# Shaping a nanobody against an actinomycete DNA-binding protein

We begin with a 125-residue nanobody lying against a helical face of its target, a DNA-binding protein from Actinomycetes.

Target sequence: MPEQEVATEPVLYRVKDAMAVLRMSKTVIYELIRAGRLRTVKEGRTRFVPASAIAEYVALLEREAGGRK

Starting nanobody: QVQLQESGGGLVQPGGSLRLSCAASGLTFSINNMGWFRQAPGKEREFVAMIAASGSGADYADSVKGRFTISRDNGKNTVYLQMDSLKPEDTAVYYCAALIRRRGVFGIRGLRLSWGQGTQVTVSS

A model of the two together, with the target as the first chain:
Amino acid sequence: MPEQEVATEPVLYRVKDAMAVLRMSKTVIYELIRAGRLRTVKEGRTRFVPASAIAEYVALLEREAGGRK
Amino acid sequence: QVQLQESGGGLVQPGGSLRLSCAASGLTFSINNMGWFRQAPGKEREFVAMIAASGSGADYADSVKGRFTISRDNGKNTVYLQMDSLKPEDTAVYYCAALIRRRGVFGIRGLRLSWGQGTQVTVSS
Repeated sequence: MPEQEVATEPVLYRVKDAMAVLRMSKTVIYELIRAGRLRTVKEGRTRFVPASAIAEYVALLEREAGGRK
Repeated sequence: QVQLQESGGGLVQPGGSLRLSCAASGLTFSINNMGWFRQAPGKEREFVAMIAASGSGADYADSVKGRFTISRDNGKNTVYLQMDSLKPEDTAVYYCAALIRRRGVFGIRGLRLSWGQGTQVTVSS
């Protein structure tokens, strides 16, 4: 990139790209969305998974693994 | 070993501003997504803001959009959170976080978060 970008836009994955990044099937991704474990946003008819939602999901998994008190 | 050190927290009146800093070491800062989470007493830790490794995009929780701005300075290995128009409901411990991908490990199993120790922000009259 020849010019510095301003940090005002979210980083978004289409569901198919989130499937690749997370190595999860479409069925599993939609189960996570339905259960409220993976946040998404819709723009028009396209559903996106923000990079921040992936971070939230990792935080959730870490809490569940470490917080079984 | 990744280390994240927050600073800039404090007590401020409603409508005031604070700027949080997070100095990072033990990682290649320019390739990590960096963010902020917060935890109010008795609540789960919640997402606040995240900035892409390249600085090309940022994402915010709906509750802080328009009031908070995340930025990074790769020359100083530091991420910032400018917090304006602060409200009592912003009172929390703010944690810096780095999203780490283990080299050669794909999928969710290769992702983890590294956390700072937190800095207290209190918005009270």

Every structure and outcome here reflects what a model predicts, and none comes from the bench. Residues are numbered sequentially along each chain, without an antibody numbering scheme.

The nanobody's framework residues Phe37, Phe47 and Trp115, along with Met50 of CDR2 and Leu111 and Leu113 of CDR3, cover the target helix running from Ala51 to Arg63. Its Glu44 forms a salt bridge with that arginine. Beside them, binder Ile108 nestles among target Leu22, Met24, Tyr57 and Leu61, while CDR2 meets the target loop around Glu9.

## 1. G57N and L113D

Our first design combines G57N in CDR2 with L113D in CDR3, and it is predicted to bind far worse. Gly57 only grazes the target, but Leu113 rests on target Ala55, Val58 and Ala59 and makes a backbone hydrogen bond to Glu62. The mutant has no reliable pose. A charge on that nonpolar patch is a plausible cause, though the mutations aren't separated. The start remains our working design.

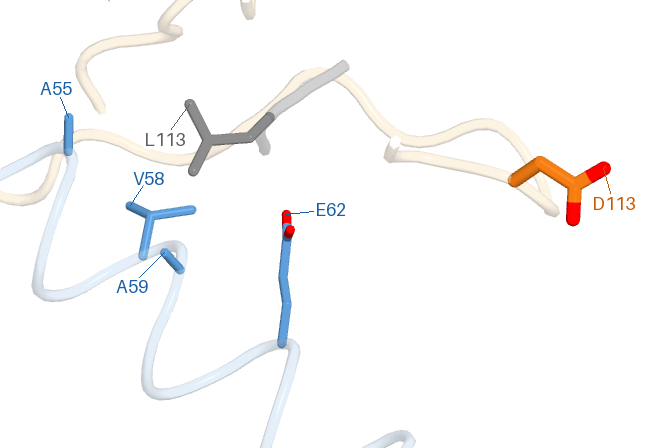
L113D laid onto the earlier pose, with the old side chain gray, the new one orange, and target Ala55, Val58, Ala59 and Glu62 blue. The close-ups each come from a single predicted structure, whose polar contacts are dashed; the text follows the consensus of the predictions, so the two can differ.

## 2. N33D, A58D and R112T

With N33D, A58D and R112T, one in each CDR, the design comes out far behind in the prediction. Originally, Ala58 hydrogen-bonds backbone to backbone with target Glu9, Asn33 brushes target Ala51, and Arg112 skims target Val58 and Glu62. The new contacts are uncertain, but extra negative charge near those glutamates may be unwelcome.

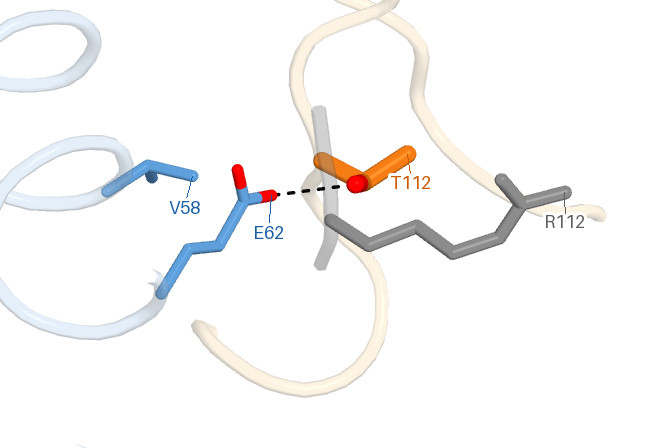
R112T beside target Val58 and Glu62.

## 3. S56Q and G107R

Next come S56Q in CDR2 and G107R in CDR3, and we expect a weaker binder. Ser56 lightly touches target Glu5 and Glu9, and Gly107 skirts target Val21, Leu22 and Arg23. The mutant can't be placed confidently. An arginine here might crowd that stretch or repel Arg23.

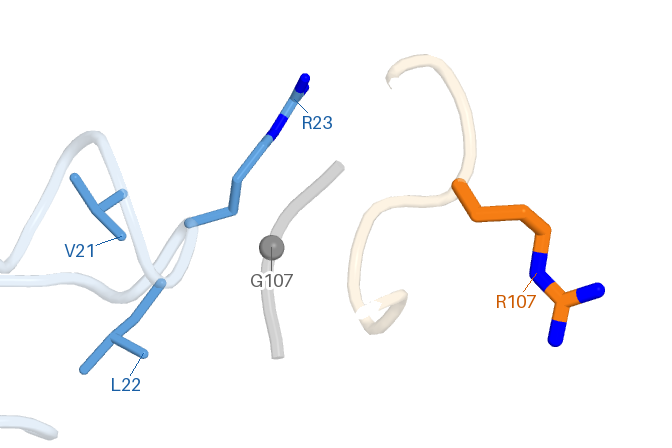
G107R on the earlier pose, near target Val21, Leu22 and Arg23.

## 4. L99F, R101Y and F106V

Changing CDR3 with L99F, R101Y and F106V gives much worse predicted binding. Leu99 and Arg101 just reach target Val58 and Val21, respectively, while Phe106 lies against target Arg23. No dependable pose emerges, so we can only suspect that the new rings fit the loop poorly.

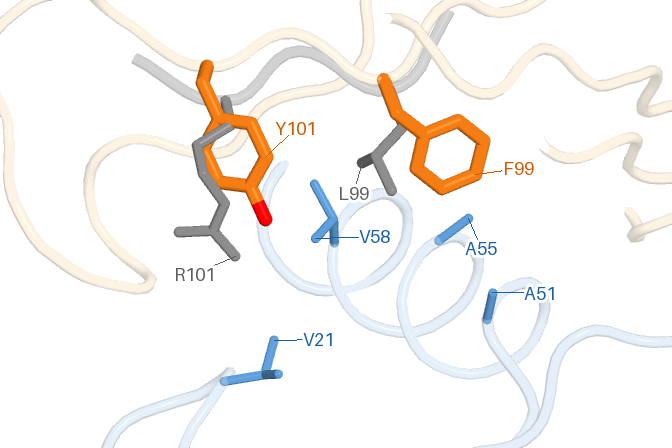
R101Y and L99F on the earlier pose, with target Val21, Ala51, Ala55 and Val58.

## 5. S56F, R101L and L113F

The design carrying S56F, R101L and L113F is expected to be a far weaker binder. Of the residues replaced, only Leu113 sits firmly on the target. Phenylalanine keeps it hydrophobic but may be too bulky against the helix. With no trustworthy pose and other mutations present, that remains a guess.

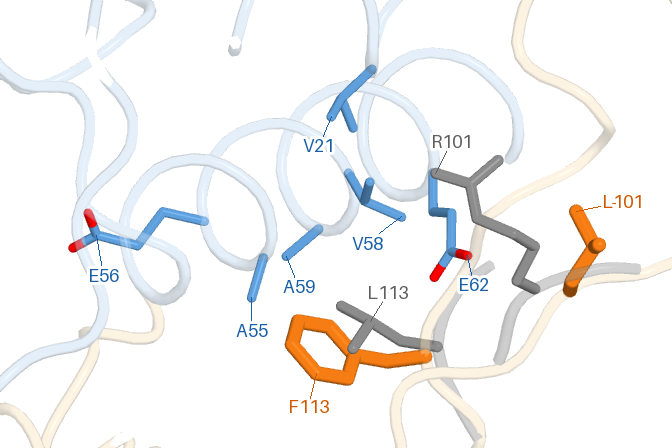
L113F and R101L on the earlier pose, with target Val21 and helix residues including Ala55, Val58 and Ala59.

## 6. S56G and G57S

S56G and G57S swap neighbors in CDR2, and predicted binding is about unchanged. The pose shifts: position 56 gives up its faint contact with target Glu5 and Glu9, while Ser57 settles against target Val11. The exchange seems tolerated, but we keep the start.

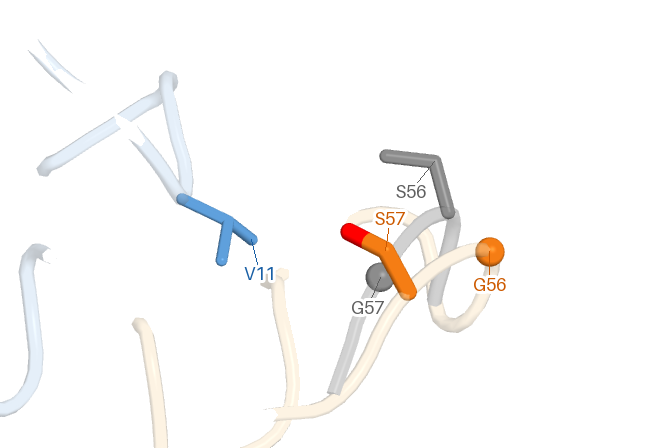
G57S and S56G near target Val11, with the old binder laid onto the new pose.

## 7. G107V and L113V

G107V and L113V put valines into CDR3, and the prediction drops sharply. There is no convincing pose to inspect. Shorter, branched valine may fail to cover target Ala55, Val58 and Ala59 as leucine does, or losing Gly107 may strain the loop beside target Leu22.

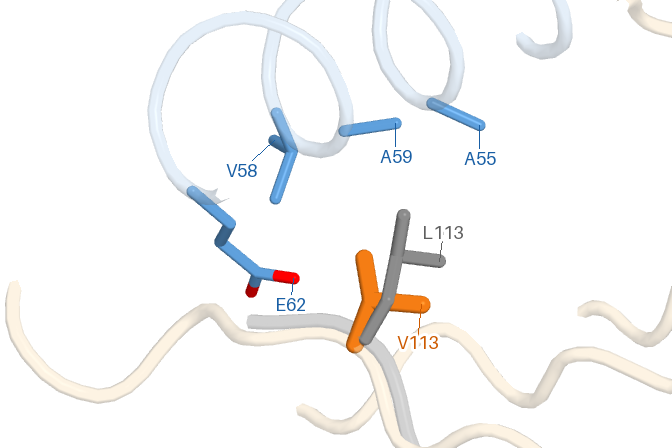
L113V on the earlier pose, facing target Ala55, Val58, Ala59 and Glu62.

## 8. A52E, L99G and F106L

Now take A52E in CDR2 with L99G and F106L in CDR3: this design is predicted to bind much worse. Before the change, Ala52 brushes target Val11, Leu99 brushes target Val58, and Phe106 leans on target Arg23. Afterward the placement is unclear. A charge beside Val11 or a floppier CDR3 could each contribute.

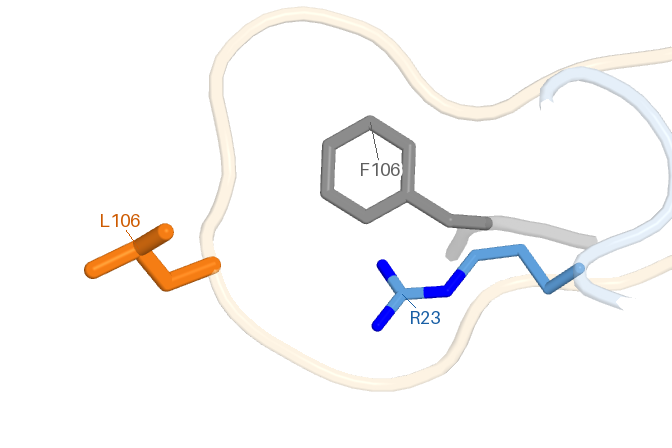
F106L on the earlier pose, beside target Arg23.

## 9. G57R and F106G

Pairing G57R with F106G comes out ahead in the prediction. In a shifted pose, Arg57 stretches along target Val11 and Leu12 and forms a salt bridge with Glu43, which glycine could not do. Gly106 keeps only a trace of the contact with target Arg23, and binder Arg101 now meets target Val6. We can't credit either mutation alone, and both enter the working design.

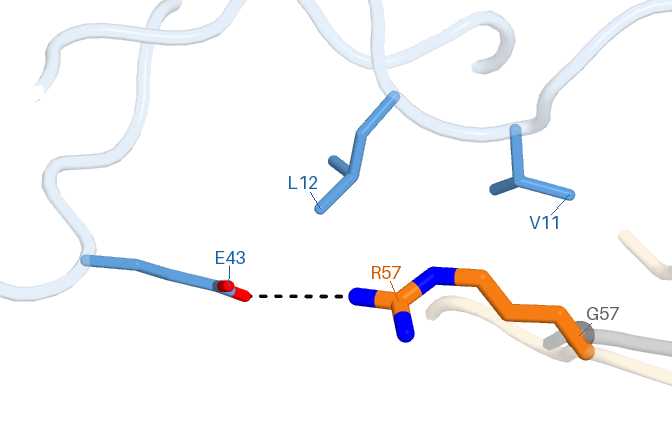
G57R with target Val11, Leu12 and Glu43, the old binder laid onto the new pose.

## 10. S30N and I31W

In CDR1, S30N and I31W leave the prediction roughly level. Position 30 has no lasting target contact either way. Ile31 lies on target Val6 and Ala7, and Trp31 lies on Pro2 and Val6. The larger ring apparently just trades contacts, and neither mutation is kept.

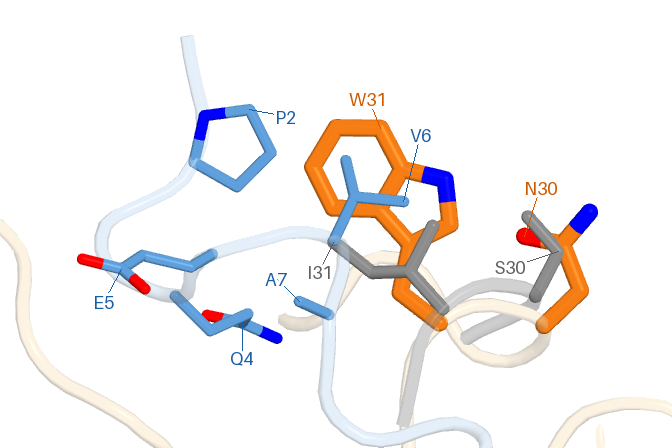
I31W and S30N with target Pro2, Gln4, Glu5, Val6 and Ala7.

## 11. S54Q, D59K and R112L

From S54Q and D59K in CDR2 plus R112L in CDR3, we get a much weaker predicted binder. Ser54 and Arg112 are marginal contacts, but Asp59 forms a salt bridge with target Arg39 and a hydrogen bond to target Ser52. Reversing that charge is the natural suspect, although no reliable pose confirms it.

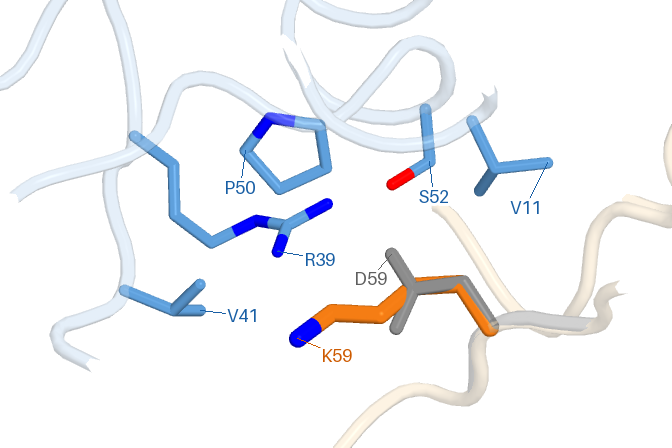
D59K on the earlier pose, among target Val11, Arg39, Val41, Pro50 and Ser52.

## 12. N33Y, A52S and R57G

The design with N33Y, A52S and R57G is predicted to bind better. In CDR1, Asn33 hardly reaches target Glu9 and Ala51. Tyr33 lies against target Glu9, Pro10 and Ala51, and hydrogen-bonds to Tyr13 and to the backbone of Glu9 and Pro10. A ring tipped with a hydroxyl seems well suited to this partly polar site.

Binder Ser52 only grazes target Thr8 and Glu9. Restoring Gly57 removes the salt bridge to target Glu43, and binder Trp115 loses its packing against target Ala59. Tyrosine is the likeliest source of the gain, but it isn't tested alone. All three mutations pass into the working design.

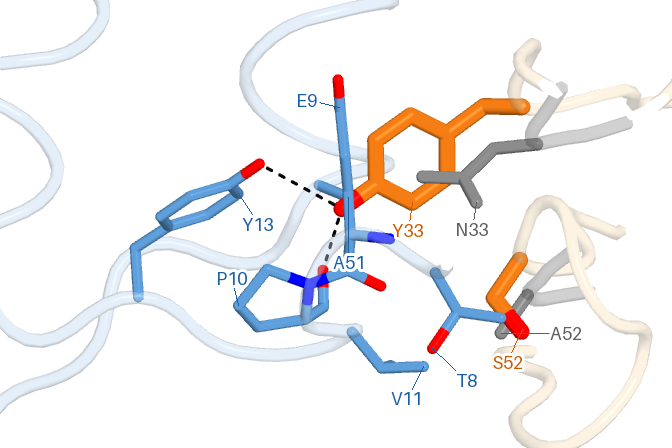
N33Y and A52S with target Thr8, Glu9, Pro10, Val11, Tyr13 and Ala51.

## 13. L99D, G106L and L113G

Back in CDR3, L99D, G106L and L113G fall far behind in the prediction. Glycine removes the side chain covering target Ala55, Val58 and Ala59, while aspartate brings charge to a position near target Ile54 and Val58. Either could hurt, and without a credible pose we can't say what Leu106 does near target Arg23.

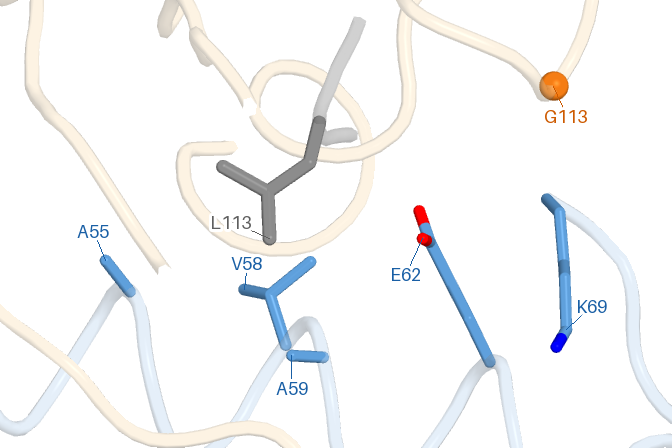
L113G on the earlier pose, with target Ala55, Val58, Ala59, Glu62 and Lys69.

## 14. A58V and G107N

A58V with G107N is expected to bind far more weakly. Position 58 still brushes target Val11, and position 107 still brushes target Arg23. But the pose moves, and binder Ile108 loses both its backbone hydrogen bond with target Leu22 and its packing against Leu61. Perhaps Gly107 permits a loop shape that seats its neighbor, which would fit the setbacks in the designs with arginine and valine there.

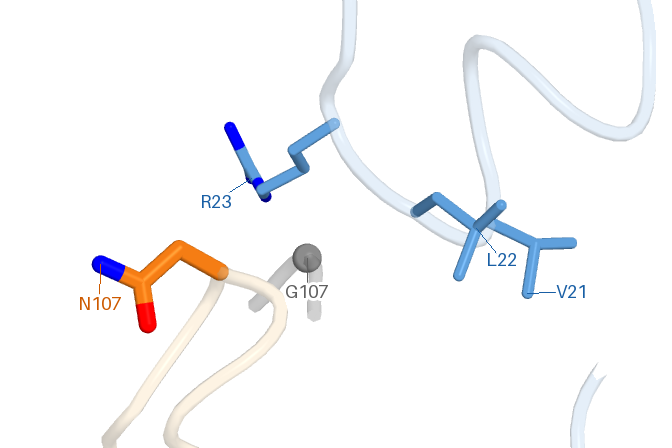
G107N beside target Val21, Leu22 and Arg23.

## 15. S52A and L99Y

Predicted binding is much worse with S52A and L99Y. Binder residue 52 loses a faint touch on target Thr8. Where Leu99 skims target Ile54 and Val58, Tyr99 rests on Ala55, and binder Trp115 regains target Ala59. These contacts don't explain so large a loss.

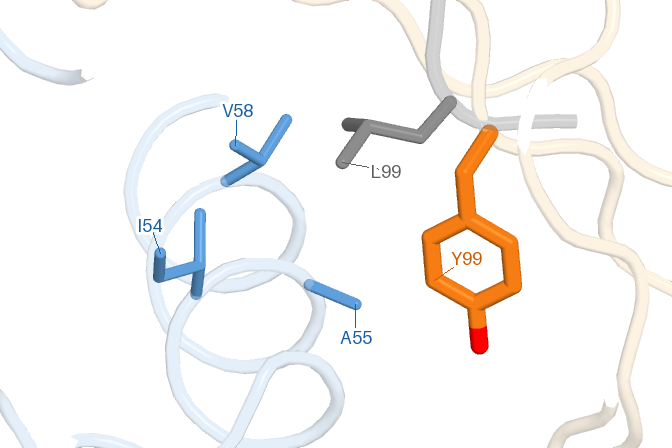
L99Y with target Ile54, Ala55 and Val58.

## 16. M50L, S52R and R112E

M50L, S52R and R112E come out about even with the working design in the prediction. As the pose shifts, Leu50 keeps methionine's contacts with target Ala51 and Ser52 but loses Ala55, which binder Leu99 picks up. Arg52 lies against target Val11, and Glu112, like the arginine before it, skims target Val58 and Glu62. Gains and losses may cancel, and the working design stands.

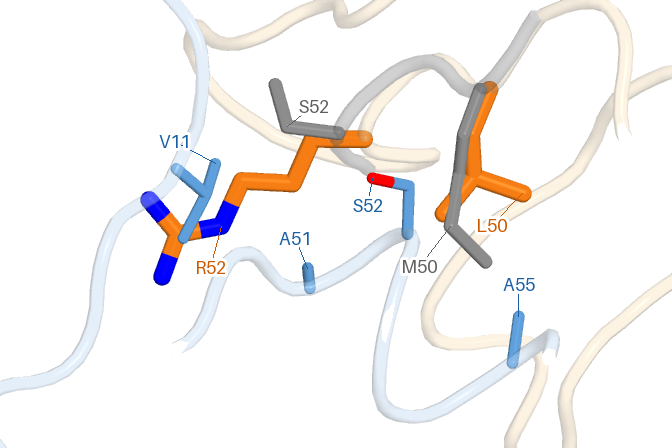
M50L and S52R with target Val11, Ala51, Ser52 and Ala55, the old binder laid onto the new pose.

## What this target wants

The best overall is design 12: QVQLQESGGGLVQPGGSLRLSCAASGLTFSINYMGWFRQAPGKEREFVAMISASGSGADYADSVKGRFTISRDNGKNTVYLQMDSLKPEDTAVYYCAALIRRRGVGGIRGLRLSWGQGTQVTVSS

It differs from the start by N33Y, A52S and F106G, since G57R was later undone. It is predicted to bind far better than the start, with moderate confidence in the modelled interface.

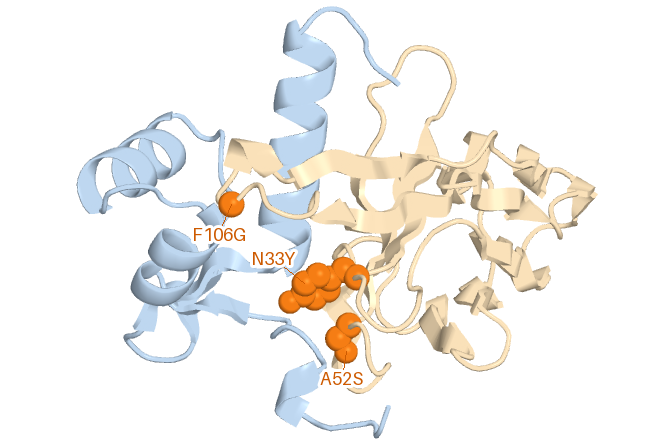
The final complex, with the target pale blue, the binder pale orange and side chains that differ from the start as orange spheres.

The predictions favor a hydrophobic cover for the target helix, supplied by binder Phe37, Phe47, Met50, Leu111 and Leu113, with Glu44 pairing with target Arg63. Binder Ile108 adds nonpolar packing and a backbone hydrogen bond to target Leu22. Several of these positions are never mutated, so their importance is inferred from contacts alone.

At the target loop around Glu9, the favored design offers Tyr33, an aromatic side chain that also hydrogen-bonds. It retains Asp59, bonded to target Ser52, and Arg101, bonded to the backbone of target Val21. It does without a large side chain at binder position 106.

The predictions also favor keeping leucine at binder positions 99 and 113 and glycine at 107. Every design that replaces one falls behind, though always alongside other mutations. With the same caution, they argue against putting charge on the helix's nonpolar face, reversing the charge of Asp59, or disturbing the loop that holds Ile108.